# Fitting a nanobody to the strands of a ubiquitin-like domain

An exposed β-strand poses two chemical problems at once: its backbone needs hydrogen-bond partners in the right register, and its side chains need a complementary surface. The site studied here, on a ubiquitin-like domain-containing protein from Coccomyxa, combined aromatic-rich strands with polar loops and a neighbouring helix. The binder was a nanobody.

Target sequence: MQASEDAGNKWVYVKVKRKKSTFFLHIDLTETILEVKAKLQDLIQKDPKEMKLFREGAELQDSLTLADSKVENGDTLALTFALLDEPNSFEEIDITPHDGVGEE

Starting nanobody: QVQLVESGGGLVQAGGSLRLSCAASGAISSLNIMTWFRQAPGKEREFVAAVKLRSGSTTYLPSVKGRFTISRDNAKNTVYLQMSSLKPEDTAVYYCGGAGTDVRADDSDNIYWGQGTQVTVSS

Backbone model:
């Protein structure tokens, strides 16, 4: 697939939300989920290995691109962090309505 | 530091067209992306379209792609949203936004907002 067509909207605006925090991203559809986590690492100071991202409740895989993951303009992704007291366990998704998505 | 001023809103019948303008002034060299958002009563602000100011690359919300066109006039530091085939669900206050970075947090002052311009589409 040529970068021009699947990136013909070559890039997207998405929100990433966790609890009361919101992050705003303008990012190429050819970037991987791991690369998105790396951009968030610069703001959050947390290792990408301690993050999971979700679209519509489904976990996004690090090696897949945003296009592979079917991320579209205007989507809200949920972000969860690893739990300190449970190895390989993560938070439950918690996107509070006052942070913007209004799905409640 | 950066001021964004929207204009061009109004009342229009379904199927009609409007052209919104967003004029930027001030420290505009710090802007890389200009964006249109909209907010209907009782809803969250929704992304509509964006343009990268240096490359001219554009991106659109799927529901408006093919009906709306974002464009820029660098000589006037102005971005436009040409809206066609308008529907009642397009009724909202439309806001122009500006950003200097690809990623920012809620507590970051990297996005500038205009005051908004009302678009009302009657059936």

Residues were numbered sequentially along each chain, without an antibody numbering scheme. All structures and binding effects below were computed predictions, not measurements.

At the start, the binder's CDR3 loop paired with the target backbone at Thr22, Phe24 and His26. CDR1 and CDR2 surrounded target Trp11, and framework phenylalanines rested on target Tyr13. Each variant was built on the baseline, the best design up to that point, and compared with it.

## Ala50Gly/Lys52Val/Arg104Asn

The binder's Ala50 and Lys52 packed against target Trp11, and Lys52 formed a salt bridge with target Asp28. Arg104 paired with the backbone of target Phe24.

Predicted affinity for this variant fell sharply, and no reliable binding arrangement emerged. Shortening two side chains may have uncovered the tryptophan, but the three edits could not be judged separately.

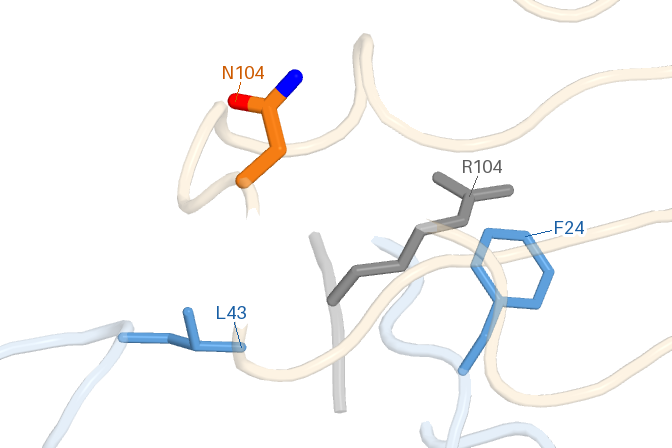
Arg104Asn, overlaid on the earlier pose near target Phe24 and Leu43, with the old side chain gray, the new one orange and target residues blue. Only one of the repeated predictions is pictured each time, with dashes for its possible hydrogen bonds; the description keeps to bonds found in a majority of the models.

## Lys52Phe/Thr59Ser

Like Lys52, Thr59 lay against target Trp11. It also hydrogen-bonded to that residue's backbone and to target Asn73.

With these edits, the binder was predicted to bind much less readily, and its placement was uncertain. Serine kept the hydroxyl but lacked threonine's methyl group, while phenylalanine replaced a flexible, charged chain with a rigid ring. Either could have spoiled the fit.

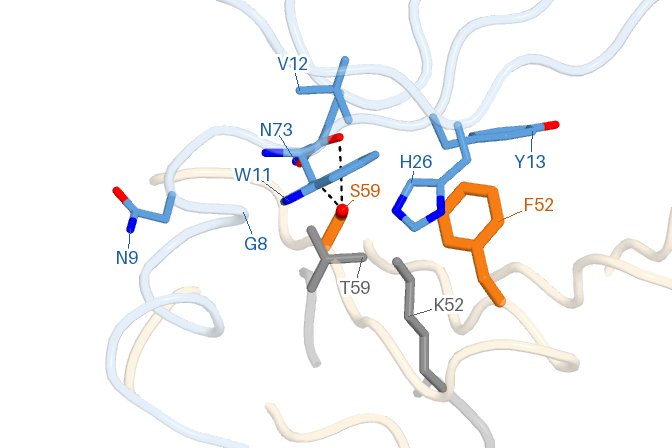
Thr59Ser and Lys52Phe with target Asn9, Trp11, Tyr13, His26 and Asn73.

## Asp102Glu

Asp102, in CDR3, paired with the backbone of target His26.

The variant seemed, in the model, to bind about as strongly as the baseline, and was not kept. Glutamate preserved the pairing, though it lay near the like charge of target Glu31. A bond made by the main chain presumably depended little on an extra side-chain methylene.

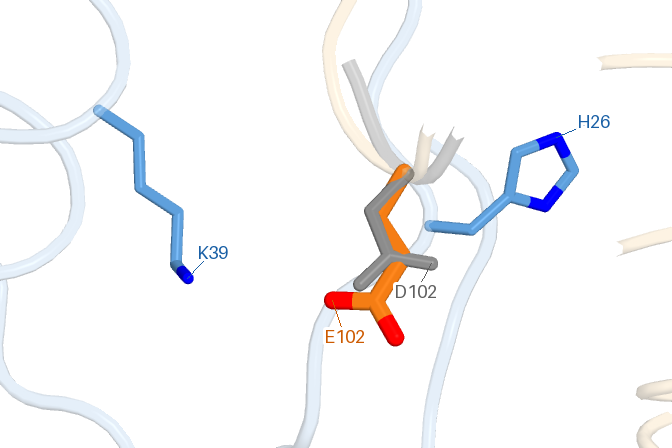
Asp102Glu with target His26 and Lys39.

## Thr35Arg/Val103Leu

Thr35 only grazed target His26, whereas Val103 nestled among target Leu25, Lys39 and Leu43, between strand and helix.

Predicted affinity dropped steeply, and the complex could not be modelled with confidence. Both replacements were larger, so crowding was plausible at either site.

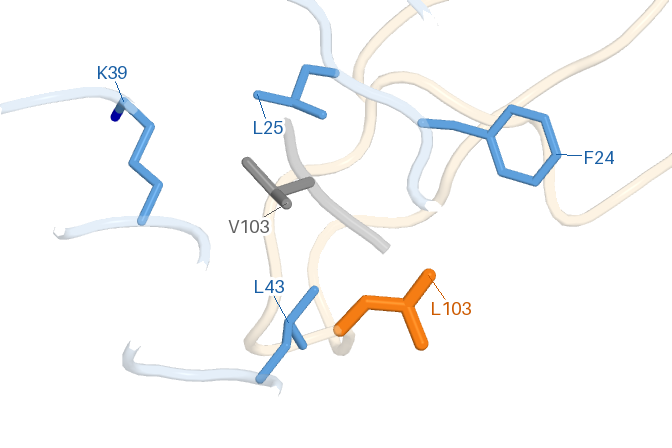
Val103Leu, overlaid on the earlier pose, with target Phe24, Leu25, Lys39 and Leu43.

## Asp102Glu/Ala105Arg/Asp106Glu

Asp102 paired with target His26, and Ala105 touched target Phe23. Asp106 both paired with and packed against target Thr22.

The edited binder was predicted to bind more readily, and all three edits entered the baseline. Arg105 kept the Phe23 contact and hydrogen-bonded to the backbone of target Leu43, in the helix. Glu106 retained its pairing and also reached target Phe24. Longer side chains apparently added contacts without disturbing the register. Since Asp102Glu alone had been neutral, the other two edits were the likelier contributors.

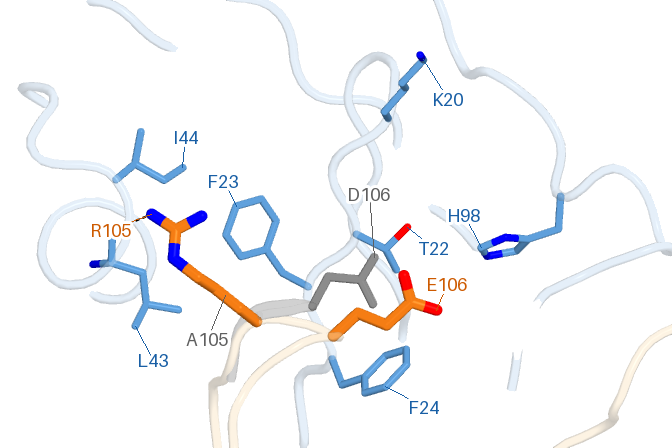
Asp106Glu and Ala105Arg with target Thr22, Phe23, Phe24 and Leu43.

## Gly100Thr/Arg104Phe

Gly100 had no lasting target contact. Arg104 paired with and packed against target Phe24, and by now also hydrogen-bonded to target His26.

The model suggested stronger binding than the baseline, and both edits were carried forward. Phe104 kept the backbone pairing and packed against both target rings, which probably suited an aromatic neighbour. Thr100 made no persistent contact, although it might have helped by restraining the loop.

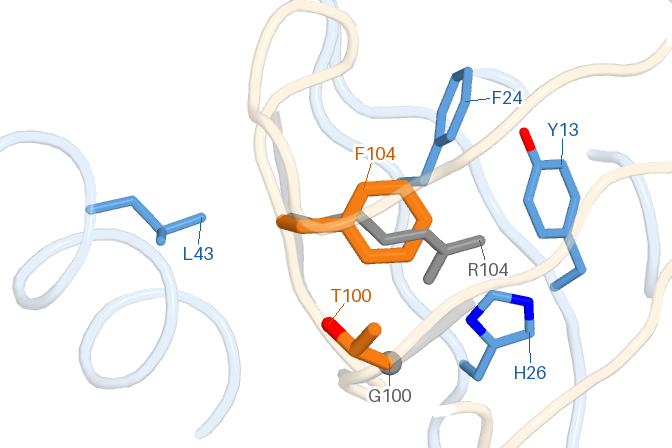
Arg104Phe and Gly100Thr with target Tyr13, Phe24, His26 and Leu43.

## Ile33Ala/Thr58Tyr

Ile33, in CDR1, bridged target Trp11 and His26. Thr58, in CDR2, lay at the fringe of Trp11.

Computed affinity went down greatly. Ala33 no longer packed on Trp11 and scarcely reached His26, while Tyr58 remained peripheral. Losing the nonpolar bulk between two rings was the likelier cause, and a new salt bridge from Glu102 to target Lys39 did not rescue the variant.

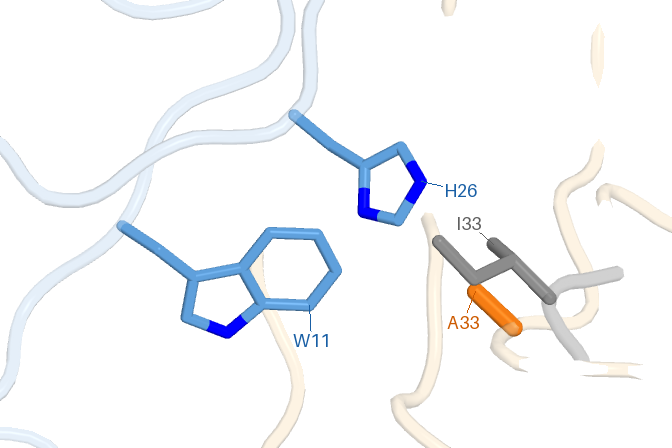
Ile33Ala with target Trp11 and His26.

## Thr58Tyr/Asp107Asn

Thr58 brushed target Trp11, and Asp107 had no regular partner on the target.

The binder was expected to bind much as before, so the baseline stood. Neither new residue gained a contact, and a few losses around target Trp11 and His26 carried no evident cost. Tolerance of Tyr58 here strengthened the suspicion against Ile33Ala in the preceding variant.

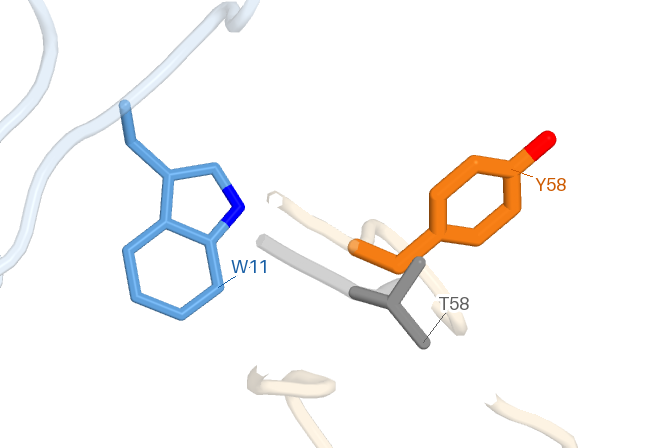
Thr58Tyr with target Trp11.

## Ser55Gly/Thr58Tyr/Thr101Ser

Neither Ser55 nor Thr101 consistently touched the target, and Thr58 met target Trp11 only lightly.

This variant appeared, by prediction, to bind less strongly than the baseline. The binder shifted, Tyr58 packed against target Ala3, Ser4 and Glu5, and Ser57 lost its hydrogen bond to Trp11. Because Tyr58 had been tolerated before, the two smaller residues may have loosened their loops.

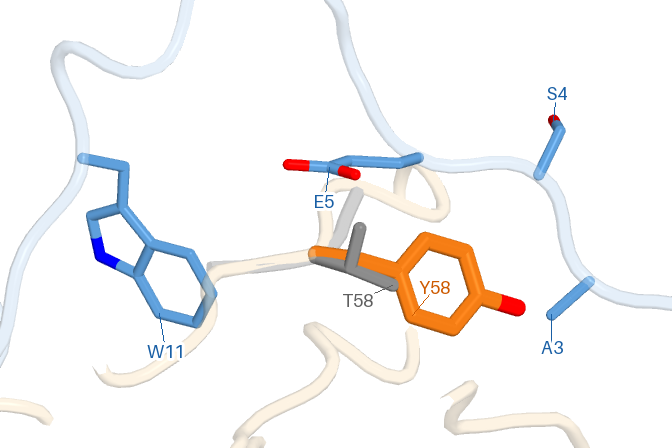
Thr58Tyr with target Ala3, Ser4, Glu5 and Trp11.

## Ser57Asn/Ile111Arg

Ser57 hydrogen-bonded to target Trp11, while Ile111 had no stable target contact.

Predicted affinity declined. Asn57 lost the bond and merely skimmed target Gln2, Asn9 and Trp11, whereas Arg111 gained packing against target Phe24. The exchange may have been a poor one, but neither edit was tested alone.

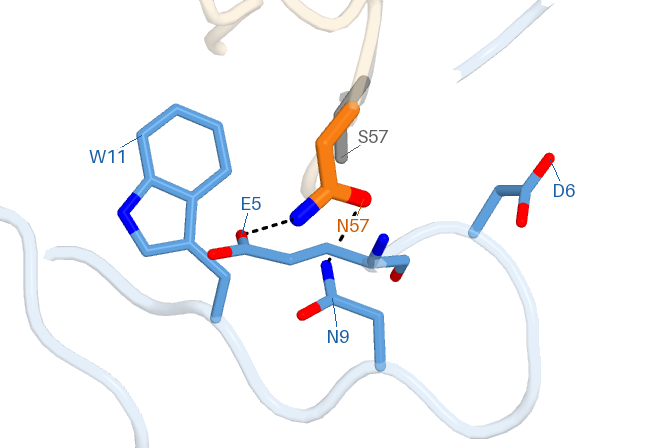
Ser57Asn with target Glu5, Asp6, Asn9 and Trp11.

## Lys52Leu/Ile111Glu

In this baseline Lys52 packed against target Trp11 without its original salt bridge. Ile111 stood clear of the target.

The edited binder was predicted to bind far less readily and had no dependable pose. Branched leucine may have fitted the tryptophan less well than lysine's slender chain, although the new charge at 111 could also have been responsible.

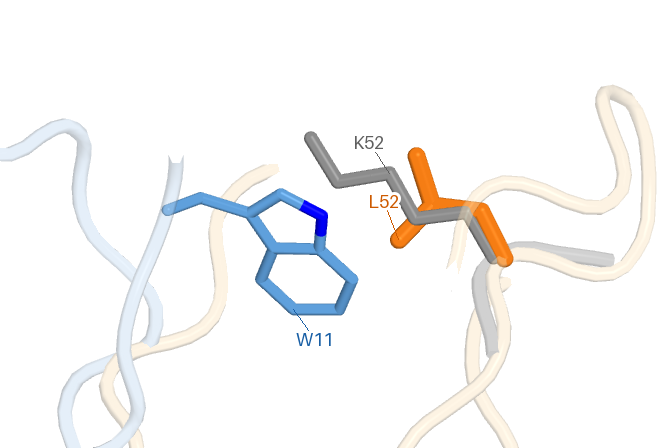
Lys52Leu, overlaid on the earlier pose, with target Trp11.

## Val103Pro

Val103 packed against target Leu25 and Lys39, between two binder residues that paired with the target strand.

Modelled binding was much weaker than for the baseline. Proline still touched both residues and added target Leu43, but neighbouring Glu102 lost its backbone pairing with target His26. Proline's ring restricts the main chain and probably distorted the strand, at a cost that nonpolar packing could not repay.

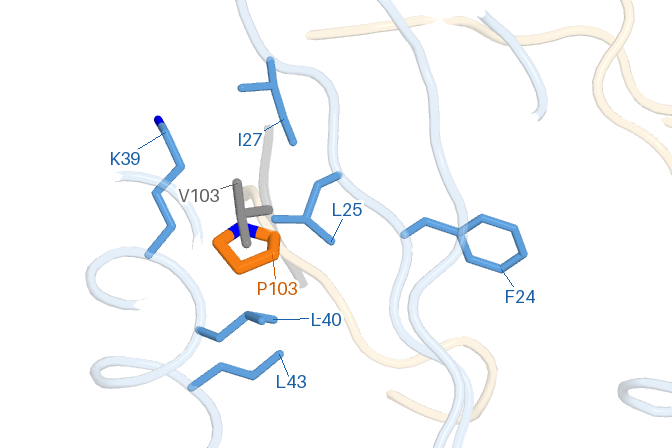
Val103Pro with target Phe24, Leu25, Lys39 and Leu43.

## Lys52Trp/Val103Met

Lys52 rested on target Trp11, and Val103 on target Leu25 and Lys39.

Predicted affinity fell a long way. Trp52 reached target His26 as well as Trp11, and Met103 extended to target Ile27. However, Ile33, Ala50 and Ser57 all lost their contacts with Trp11. The bulky ring may have displaced its neighbours, though methionine could have contributed too.

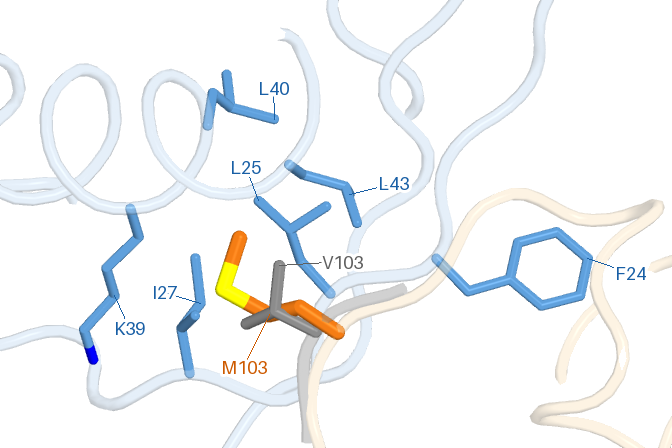
Val103Met with target Leu25, Ile27, Lys39 and Leu43.

## Val51Met/Ser57Trp/Glu106Phe

Val51 made slight contact with target Trp11, to which Ser57 hydrogen-bonded. Glu106 paired with target Thr22 and packed against Thr22 and Phe24.

The binder was computed to bind about as readily as before, and the edits were not retained. In a shifted pose, Trp57 packed on Trp11, Met51 stayed marginal, and Phe106 kept only the Phe24 contact. Arg105 lost its bond to the target helix. New aromatic packing may have roughly offset the lost hydrogen bonds.

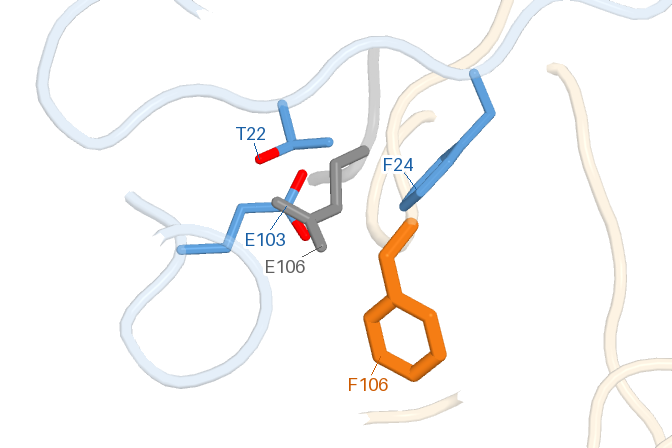
Glu106Phe with target Thr22, Phe24 and Glu103.

## Thr58Asp/Thr59Leu

The Thr58 side chain was peripheral to target Trp11. Thr59 packed on that residue and hydrogen-bonded to its backbone and to target Asn9 and Asn73.

The prediction was weaker binding than the baseline. The binder moved, with Asp58 bonding through its backbone to Trp11 and Leu59 packing on target Trp11, Val12 and Tyr13. Leucine had no hydroxyl to sustain threonine's polar network, a likely reason for the decline.

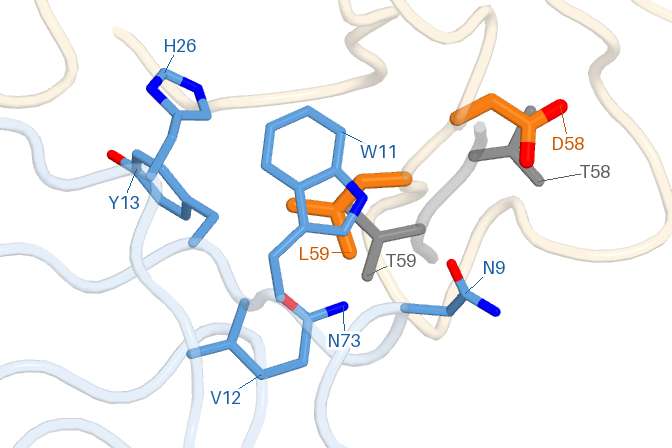
Thr59Leu and Thr58Asp with target Asn9, Trp11, Val12, Tyr13 and Asn73.

## Phe104Trp

Phe104 paired with the backbone of target Phe24 and packed against Phe24 and His26.

Predicted affinity rose, and this variant became the baseline. Trp104 kept the same partners, and Val103 regained contact with target Leu43. The gain belonged to this single edit, probably because the broader indole covered the two target rings more fully.

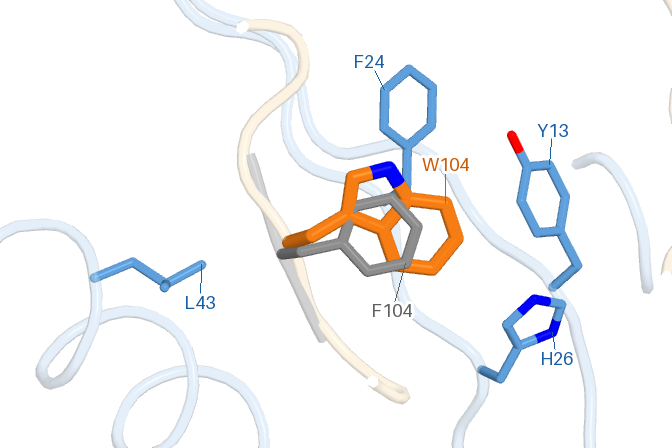
Phe104Trp with target Tyr13, Phe24, His26 and Leu43.

## Thr35Glu/Ala50Val

Thr35 lay just within reach of target His26, and Ala50 packed against target Trp11.

With these edits, the binder was expected to bind much less readily. Glu35 hydrogen-bonded to His26, and Val50 touched both rings. Yet Ile33 lost its packing on Trp11, and backbone bonds from Thr58 to Trp11 and from Tyr60 to target Asn9 disappeared. Extra bulk may have pushed the surfaces apart, or the carboxylate may have been costly to bury.

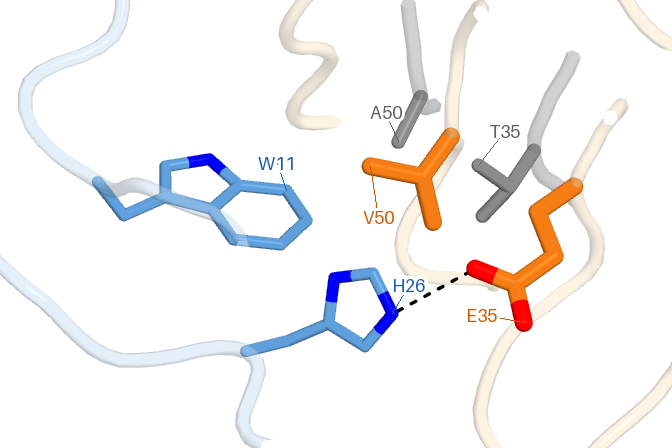
Ala50Val and Thr35Glu with target Trp11 and His26.

## What the target wanted from a binder

The best design carried Gly100Thr/Asp102Glu/Arg104Trp/Ala105Arg/Asp106Glu, all in CDR3. Its interface was modelled with confidence, and its predicted binding was far stronger than that of the starting nanobody.

Final sequence: QVQLVESGGGLVQAGGSLRLSCAASGAISSLNIMTWFRQAPGKEREFVAAVKLRSGSTTYLPSVKGRFTISRDNAKNTVYLQMSSLKPEDTAVYYCGGATTEVWREDSDNIYWGQGTQVTVSS

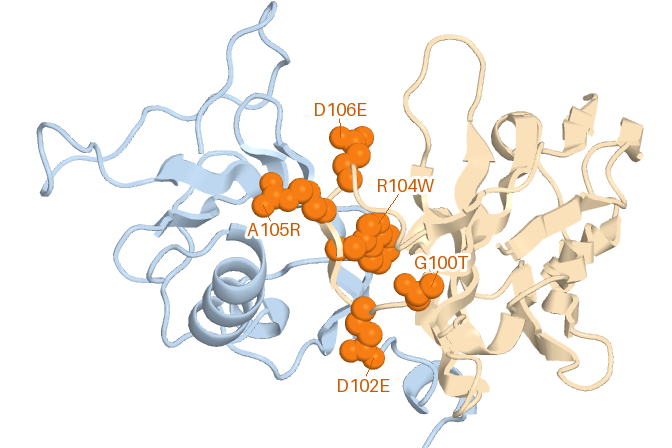
The final complex, with the target pale blue, the binder pale orange and the side chains that differ from the start as orange spheres.

The predictions favored a CDR3 strand paired through binder positions 102, 104 and 106 with target His26, Phe24 and Thr22. The clearest side-chain preference was a large aromatic at 104, with tryptophan ahead of phenylalanine. Arginine at 105, reaching the helix backbone, and glutamate at 106 helped as part of a group, while either acid served at 102. Position 103 was best left as compact, strand-friendly valine: proline was harmful alone, and leucine and methionine appeared only in much poorer variants.

Around target Trp11, the predictions favored the original residues: nonpolar Ile33, small Ala50, slender Lys52 and hydroxyl-bearing Thr59. Every variant altering one of these fared worse, although each included other edits. Framework Phe37 and Phe47 covered target Tyr13 but were never varied. The changes to avoid appeared to be crowding or uncovering the tryptophan, placing a large or charged residue at 35, and bending the paired strand, even when the new side chain gained contacts of its own.